# Designing a minibinder for a TNase-like protein

The target is a TNase-like domain-containing protein from Acidimicrobiia.

Target sequence: MGRTLLVAAISMVAGGTACDGRLLGETTPTTVSAGGAVEANATVDFVIDGDTIDVVIDGREERVRLIGIDTPETKRPDAPIECYGPEATAFMQELLPVGTPVRIERDIVNRDDYGRLLGYVYRAADGIFVNYEMMRQGYAQTLSIGPNDLYAQLFADAAGAAERDDAGLWGRCSG

Starting binder sequence: MIVMVLAIDDRGYARLGMADIDPEGDVEAQIEAFLYELLDQDPGIEEFLVRDENGRPLGIYLVQ

In silico complex, binder last:
Amino acid sequence: MGRTLLVAAISMVAGGTACDGRLLGETTPTTVSAGGAVEANATVDFVIDGDTIDVVIDGREERVRLIGIDTPETKRPDAPIECYGPEATAFMQELLPVGTPVRIERDIVNRDDYGRLLGYVYRAADGIFVNYEMMRQGYAQTLSIGPNDLYAQLFADAAGAAERDDAGLWGRCSG
Amino acid sequence: MIVMVLAIDDRGYARLGMADIDPEGDVEAQIEAFLYELLDQDPGIEEFLVRDENGRPLGIYLVQ
């Protein structure tokens, strides 16, 4: 029993015919990053907290703020540590040990007013979308700041799923 | 042209896949071939979000 892809949104116009499990043999995919692996462009140097990491790009240190997510605060000198903040930091450290190759993709605005790179972070060995994982497992809430909103709906859906599952902060942090 | 695919599985993981396709050929057929290739490697995938390298959406595909 073959599995079928159903197009749920607008895609390029195509005039071809489709058959169960039989594809047009004339289609030539040229390059794939199969198995989840993607080409790295940075290496993790240090995890600051659950939404901020330091990386090395081409031999230069850069601080990366993960787009679209906001983890509970742990480092602000004048405020208490927020619920699930240390847990979010620990989870990021588990996802991205020092030396982990990653791929960083940008959105429209490349840097914030503090000079940090704004990025979407993927683990190179298996393609795991780190921003999404933090949301889906309940370690972050959404923070949509235009124009960097490419995945805003995806992150909102992930947060909703995490909340419905009582994942992470949704199950442990009650007022 | 580079297409970026987020494959979302039944355990809540999202993984990036990337393919270099021929924009002068049948783009949709090449995308679908790549998606079937990913699905063969990871049968737990339930959804693909497909965009170009500039973030422009190319399609959302559900696995049945």
């Amino acid at each position: 029993m073959g599995r079928t892809l159903l197009v749920a949104a607008i895609s390029m116009v195509a005039g071809g015919t489709a058959c169960d499990g039989r594809l047009l043999g004339e289609t030539t995919p040229t390059t794939v990053s199969a198995g989840g692996a993607v080409e790295a462009n940075a290496t993790v140097d240090f995890v600051i907290d659950g939404d901020t990491i330091d990386v090395v790009i081409d031999g230069r240190e850069e601080r990366v703020r993960l787009i679209g997510i906001d983890t509970p605060e742990t480092k602000r000198p004048d405020a208490p540590i927020e619920c699930y903040g240390p847990e979010a930091t620990a989870f990021m450290q588990e996802l991205l040990p020092v030396g982990t190759p990653v791929r960083i993709e940008r959105d429209i605005v490349n840097r914030d007013d503090y000079g940090r790179l704004l990025g979407y972070v993927y683990r190179a060995a298996d393609g795991i979308f780190v921003n999404y994982e933090m949301m889906r497992q309940g370690y972050a809430q959404t923070l949509s700041i235009g124009p960097n909103d490419l995945y805003a709906q995806l992150f909102a859906d992930a947060a909703g799923a995490a909340e419905r599952d009582d994942a992470g902060l949704w199950g442990r942090c009650s007022g | 042209m580079i297409v970026m695919v987020l494959a979302i599985d039944d355990r809540g993981y999202a993984r990036l896949g990337m393919a270099d396709i021929d924009p002068e050929g049948d783009v949709e057929a090449q995308i679908e071939a790549f998606l079937y290739e990913l699905l063969d490697q990871d049968p737990g995938i339930e959804e693909f979000l497909v965009r170009d390298e500039n973030g422009r959406p190319l399609g959302i595909y559900l696995v049945q």

All structures and outcomes here are computed predictions, not measurements, and real binding may differ.

## The binder's strands and helix

Problem: With the starting binder as the parent sequence, what does M18Q+Y36F+I60T do?

Solution: It ranks about the same. Gln18 trades packing against target Arg103 for a hydrogen bond to the Glu39 backbone. Phe36, lacking tyrosine's hydroxyl, loses the bond to target Leu5 and meets Ile10, while Thr60 no longer pairs with target Ala8. The binder shifts, rearranging the interface without net gain.

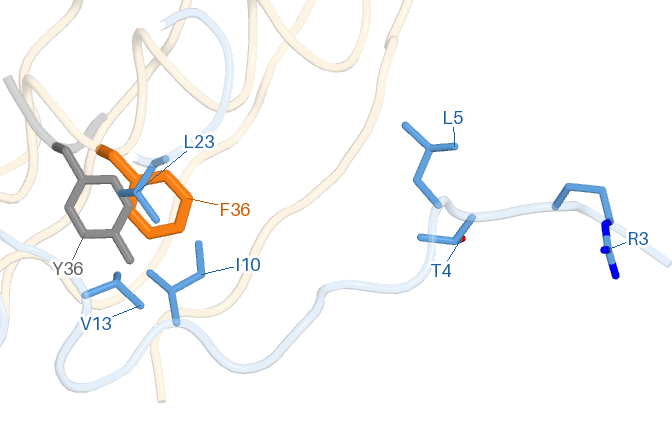
Y36F is shown near target Arg3, Leu5 and Ile10, with the old side chain gray, the new one orange and target residues blue. Each close-up shows one of several predicted models, with close polar atoms joined by dashes; only those that persist from model to model count as bonds in the text.

Problem: How does L6Y+I21F, in strands 1 and 2, fare?

Solution: It is predicted to weaken binding greatly. Leu6 lies against target Phe129 and Tyr151, whereas Ile21 has no stable partner. Tyrosine may be too large or polar for that aromatic patch, but the variant cannot be placed reliably, and neither substitution is tested alone.

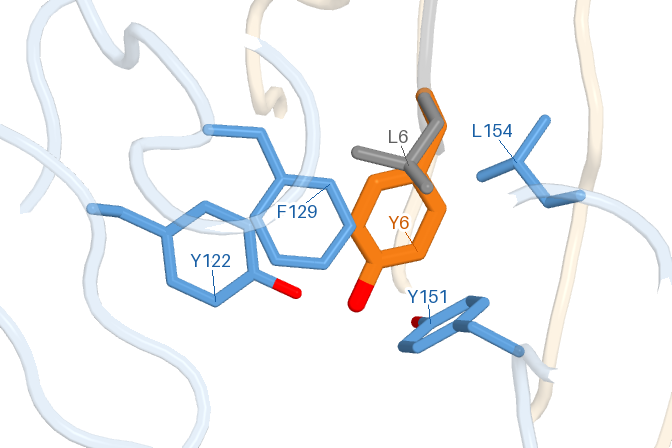
L6Y is laid onto the earlier design's pose beside target Tyr122, Phe129, Tyr151 and Leu154.

Problem: What happens when P43W puts tryptophan in the loop after the helix?

Solution: Predicted binding is essentially unchanged. The binder's backbone keeps its hydrogen bond to target Arg3. The new ring also leans on that arginine, but binder Leu39 leaves it for target Leu5, so one contact may simply replace another.

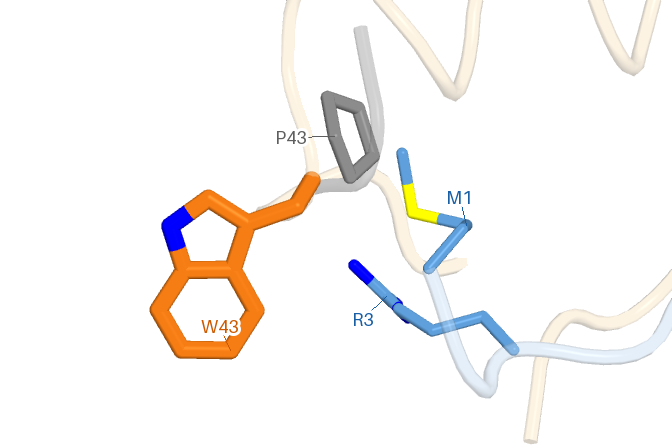
P43W is shown with target Met1 and Arg3.

Problem: What should we expect from E37R+R51K+G55A?

Solution: This variant ranks lower, and its position on the target is uncertain. In the parent sequence, Arg51 of strand 3 rests on target Leu150 and Tyr151 and bonds to the Leu150 backbone, while Glu37 and Gly55 make little or no contact. Lysine may not replace arginine's broad guanidinium group, although the other substitutions could also matter.

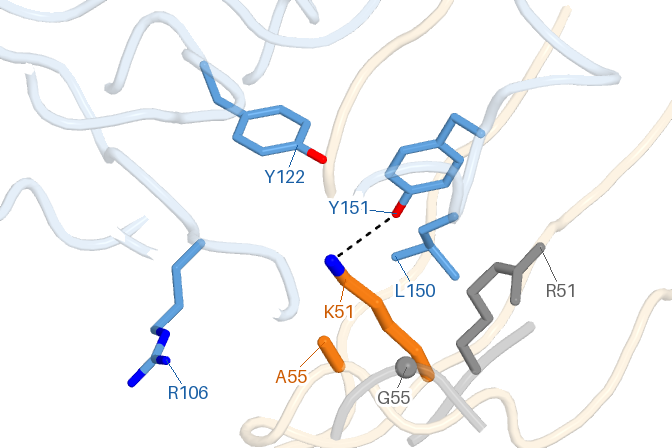
R51K+G55A is shown with target Arg106, Tyr122, Leu150 and Tyr151.

## Strand 2 and the target's N-terminal segment

Problem: G17R+I60T alters strands 2 and 4. Which way does it go?

Solution: It is predicted to boost binding greatly and becomes the parent sequence. Gly17 has no lasting contact, but in the shifted complex Arg17 lies against target Gly36 and hydrogen-bonds to the backbones of Gly36 and Asp126. Thr60 keeps the backbone pairing with target Ala8 while losing isoleucine's packing. Arginine's long reach and multiple donors suit exposed loop carbonyls, a plausible explanation that no variant isolates.

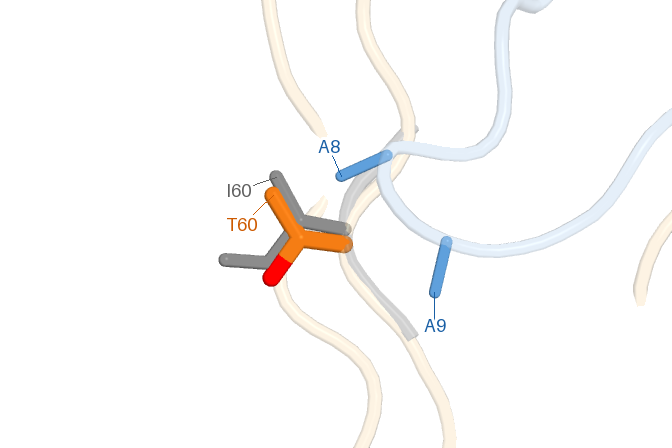
I60T is shown with target Ala8 and Ala9.

Problem: What does F48N do in strand 3?

Solution: It is expected to hurt badly. Phe48 presses against target Leu5, whereas Asn48 finds no stable partner and the binder moves. A small polar amide probably cannot supply the nonpolar surface that this leucine needs.

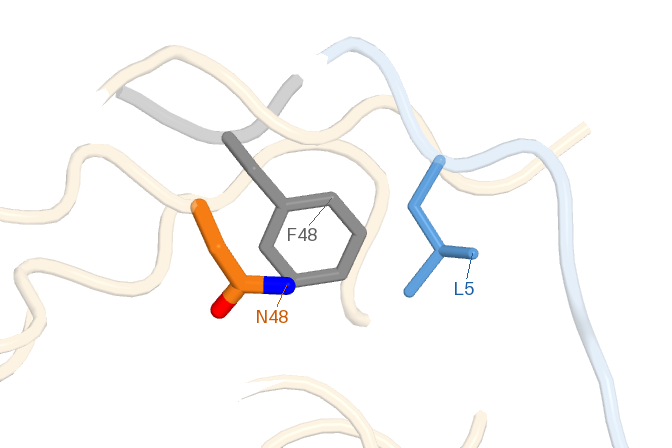
F48N is shown with target Leu5.

Problem: How about L16S+M18F+R51A, across strands 2 and 3?

Solution: The variant is expected to be a far weaker binder, with no dependable placement. In the parent sequence, Leu16 covers target Val38 and Tyr122, Met18 meets target Val38 and Arg103, and Arg51 meets target Leu150 and Tyr151. Shortening two side chains and making the third bulkier likely disturbs both patches.

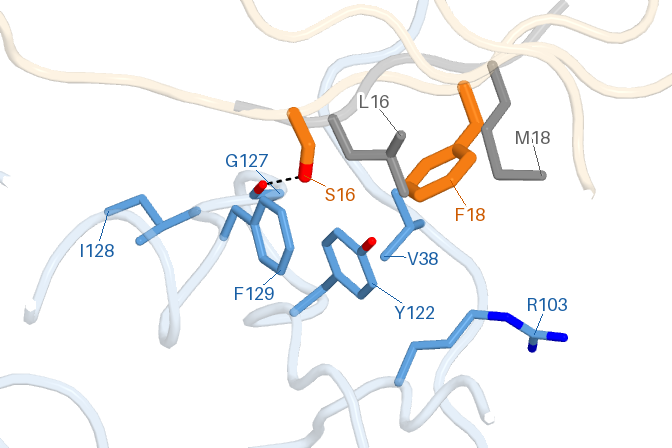
L16S+M18F is shown with target Val38, Arg103, Tyr122 and Gly127.

Problem: Where does D26G+Q30F+L62F, with its two new aromatic rings, rank?

Solution: It comes out about level. Gly26 gives up a faint contact with target Thr27, and Phe30 adds target Thr28 to its neighbors Thr27 and Pro29. Phe62 retains the backbone bond to target Leu6 and rests on Ala8. The added packing brings no clear benefit.

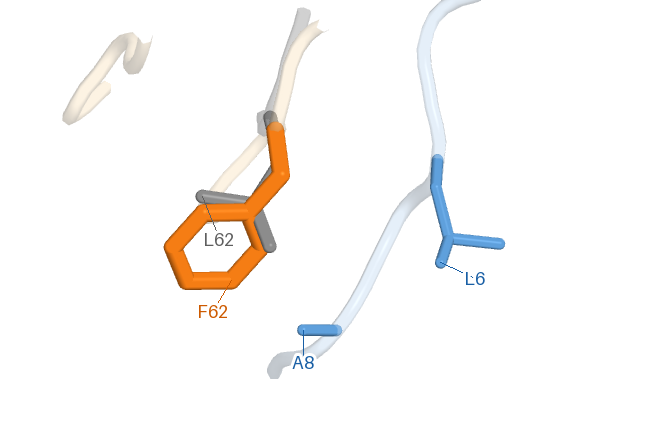
L62F is shown with target Leu6 and Ala8.

Problem: What follows from D22L+I45G+V63P, in two loops and strand 4?

Solution: It is predicted to diminish binding. Leu22 loses a glancing contact with target Pro29, the Gly45 backbone gains a bond to target Arg3, and Pro63 meets target Leu5 instead of Arg3. These contacts do not explain the decline. Proline lacks a backbone NH and suits strands poorly, so it may strain strand 4.

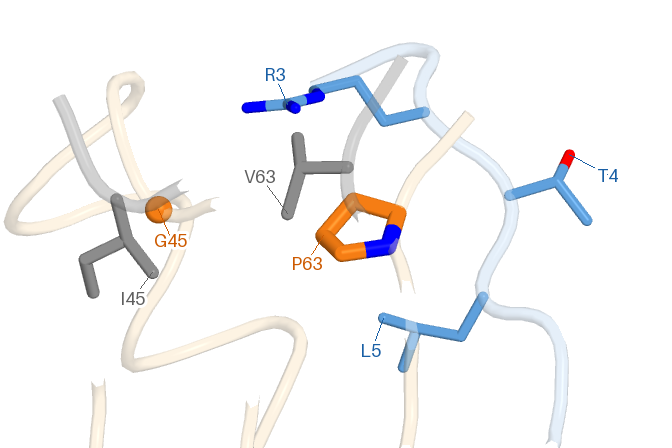
V63P+I45G is shown with target Arg3, Thr4 and Leu5.

## The ends of strands 2 and 4

Problem: What happens when Y13V changes the start of strand 2?

Solution: The variant ranks far higher and is carried forward. Tyr13 sits against target Ile128 and Glu133, which Val13 only grazes, so the contacts do not account for the gain. Branched valine favors strand geometry and may steady the neighboring backbone pairing between binder Ala14 and target Phe129.

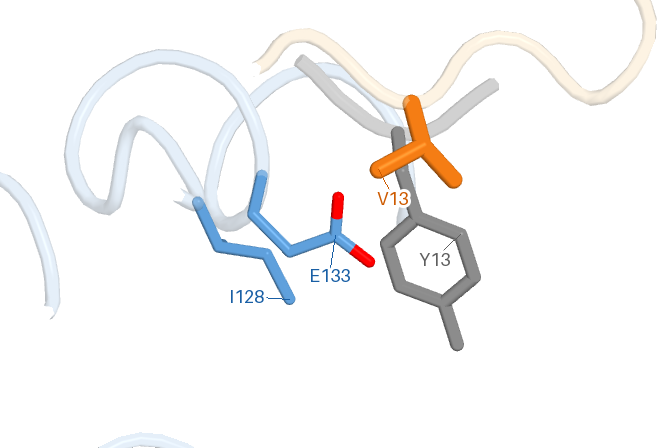
Y13V is shown with target Ile128 and Glu133.

Problem: How does A19L+D20E+L49G compare with this parent sequence?

Solution: Little change in binding is predicted. Positions 19 and 20 stay peripheral, and Gly49 loses leucine's contact with target Leu154. Strand 4 also slides: binder Thr60 and Leu62, paired with target Arg3 and Leu5 in the current parent sequence, return to target Ala8 and Leu6. That target segment appears to allow more than one alignment.

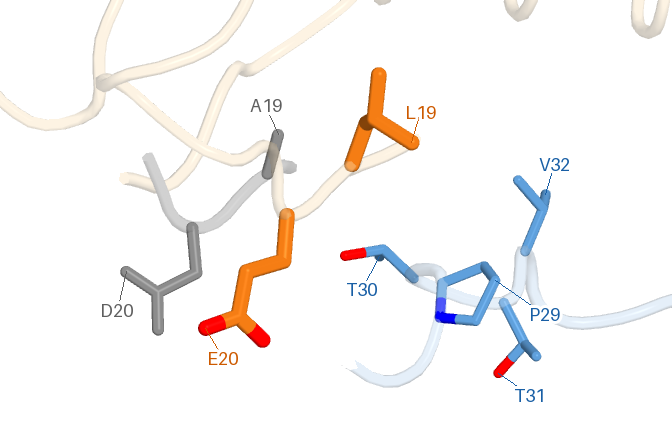
D20E+A19L is shown with target Pro29, Thr30, Thr31 and Val32.

Problem: What does Q64A do at the binder's C-terminus?

Solution: The ranking holds about steady. Alanine gives up packing against target Thr4 but keeps the backbone bond to target Leu5. The main chain seems to matter more here than the side chain.

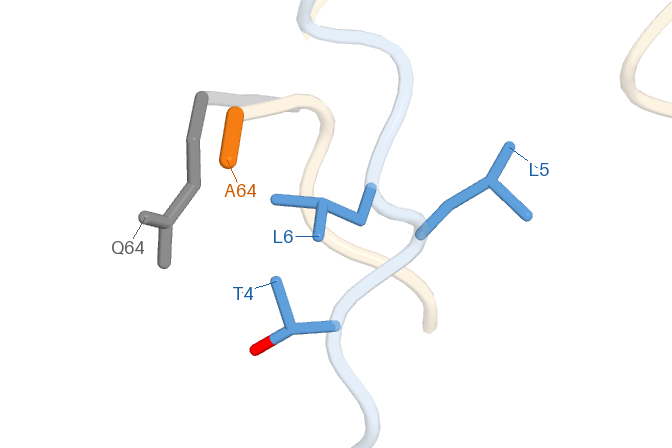
Q64A is shown with target Thr4, Leu5 and Leu6.

Problem: And D20E on its own?

Solution: It is expected to neither help nor hurt. Both acids merely brush target Pro29 and Thr30, so an extra methylene with the same charge probably has little to act on.

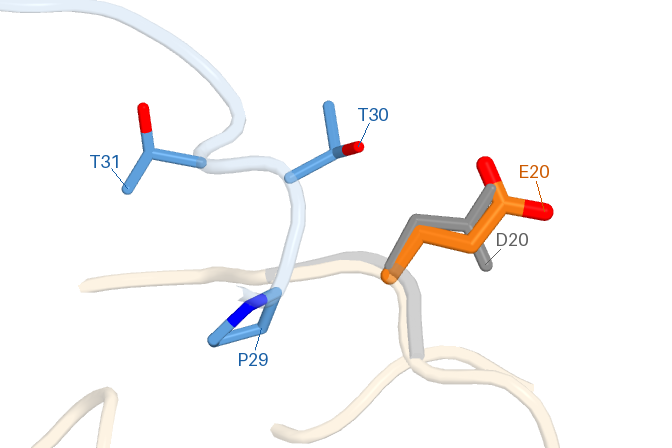
D20E is shown with target Pro29, Thr30 and Thr31.

## Around target Val38 and Phe129, and the binder's helix

Problem: What does M18Q do alone in strand 2?

Solution: It is predicted to weaken binding. Gln18 still touches target Val38 and bonds to the Glu39 backbone, but leaves Arg103. As the binder shifts, its Met4 loses target Glu105 and its Arg17 loses the bond to target Gly36. A polar bond apparently does not repay methionine's packing, a cost that accompanying substitutions or the different parent sequence may have masked in the first variant.

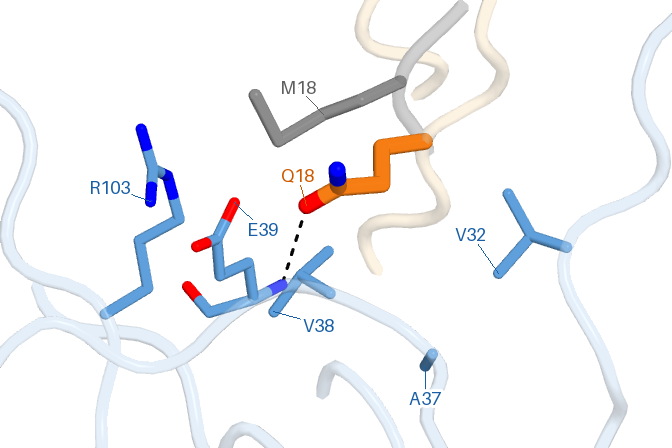
M18Q is shown with target Val38, Glu39 and Arg103.

Problem: How does L16F+A19S fare on the same strand?

Solution: It ranks lower. Phe16 keeps leucine's contacts with target Val38, Tyr122 and the Gly127 backbone, adding packing against Gly127, while Ser19 stays marginal. The binder moves, however, and its Leu62 loses the pairing with target Leu5. The ring may be too bulky for the site.

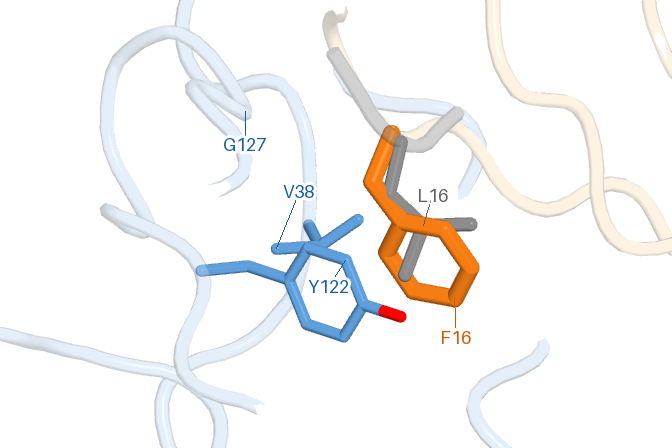
L16F is shown with target Val38, Tyr122 and Gly127, with the old binder laid onto the new pose.

Problem: What about L6I+A14F, in strands 1 and 2?

Solution: The pair is expected to hurt. Ile6 adds target Tyr151 to its contact with Phe129, and Phe14 spreads beyond target Tyr132 onto Phe129 and Leu154. Meanwhile the binder shifts and its Arg17 leaves target Gly36. Extra bulk in one place may displace useful contacts elsewhere.

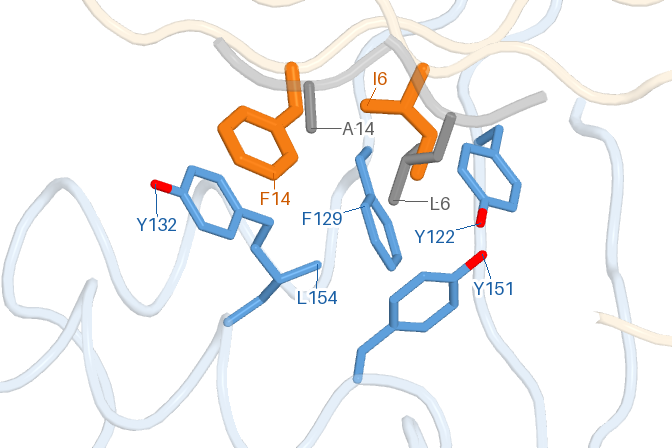
A14F+L6I is shown with target Phe129, Tyr132, Tyr151 and Leu154.

Problem: A19K+E28Y+P57H changes strand 2, the helix and a loop. What is the result?

Solution: It is predicted to strengthen binding and becomes the parent sequence. Glu28's salt bridge to target Arg3 disappears, and the new residues only skim the target: Lys19 at Thr30, Tyr28 at Met12, and His57 at Ala9 and Ile10. The benefit may come from repositioning, since binder Tyr36 now bonds to the target Leu5 backbone, and the backbones of binder Arg11 and Pro43 bond to target Arg136 and Arg3, respectively. No single substitution can be credited.

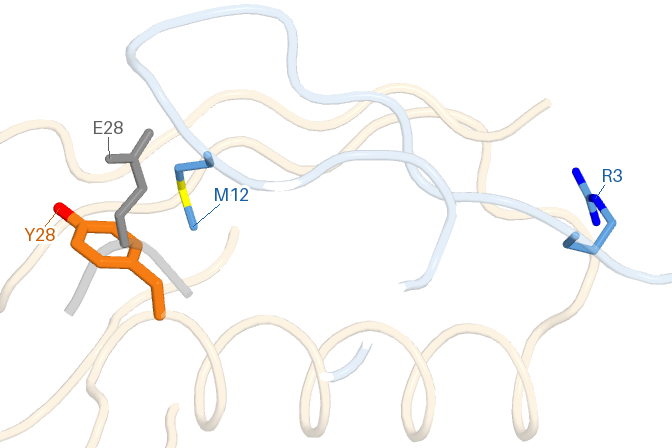
E28Y is shown with target Arg3 and Met12.

Problem: What does M18Q+E37K do in this setting?

Solution: The variant is expected to be a weaker binder. Gln18 again exchanges target Arg103 for the Glu39 backbone, and binder Met4 again loses target Glu105. Lys37 drops the contact with target Thr30, while binder Glu53 gains a salt bridge to target Arg22. The resemblance to M18Q alone suggests that glutamine contributes to the decline.

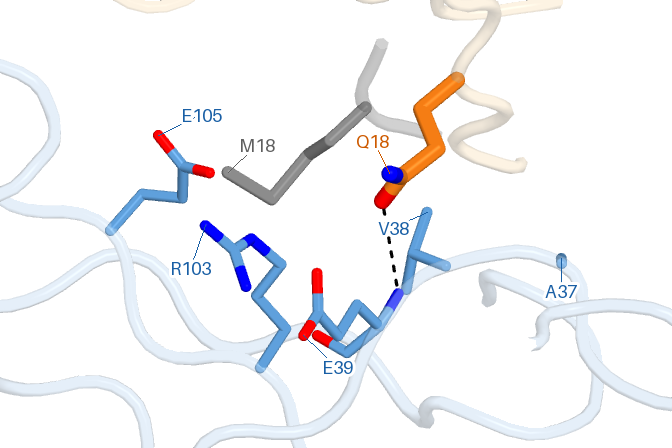
M18Q is shown with target Val38, Glu39, Arg103 and Glu105.

## The whole interface

The best design carries Y13V+G17R+A19K+E28Y+P57H+I60T. It ranks far higher than the starting binder, and its interface is predicted with confidence.

Final sequence: MIVMVLAIDDRGVARLRMKDIDPEGDVYAQIEAFLYELLDQDPGIEEFLVRDENGRHLGTYLVQ

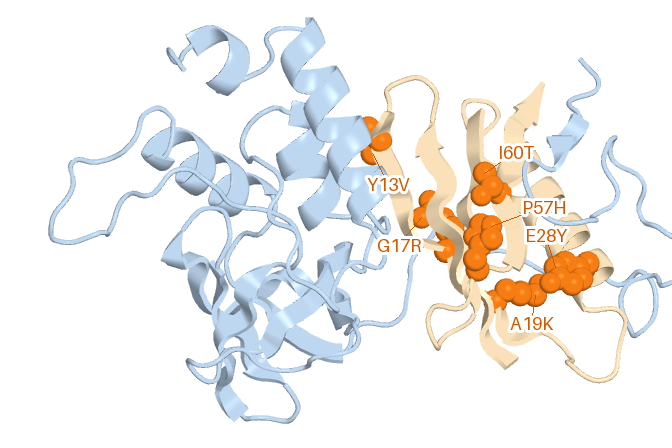
The final complex shows the target in pale blue and the binder in pale orange, with side chains that differ from the start as orange spheres.

The predictions favor two stretches of backbone pairing: binder Ala14 and Leu16 with target Phe129 and Gly127, and binder Thr60, Leu62 and Gln64 with target Ala8, Leu6 and Thr4. Along strand 2, they favor compact valine at 13 and a long hydrogen-bond donor, arginine, at 17 (introduced together with Thr60). Moderately sized nonpolar side chains, Leu16 and Met18, cover target Val38.

The favored design also keeps Leu6 against target Phe129 and Tyr151, aromatic Phe48 against target Leu5, and Arg51 against target Leu150 and Tyr151. Binder positions 20, 43 and 64 tolerate the substitutions tried.

The predictions argue against polar amides at binder positions 18 and 48. Less certainly, because these come in combinations, they disfavor aromatic rings at 6, 14 and 16, shorter side chains at 16 and 51, and proline in strand 4. Throughout, they favor side chains that fit the paired strands over those that simply touch more of the target.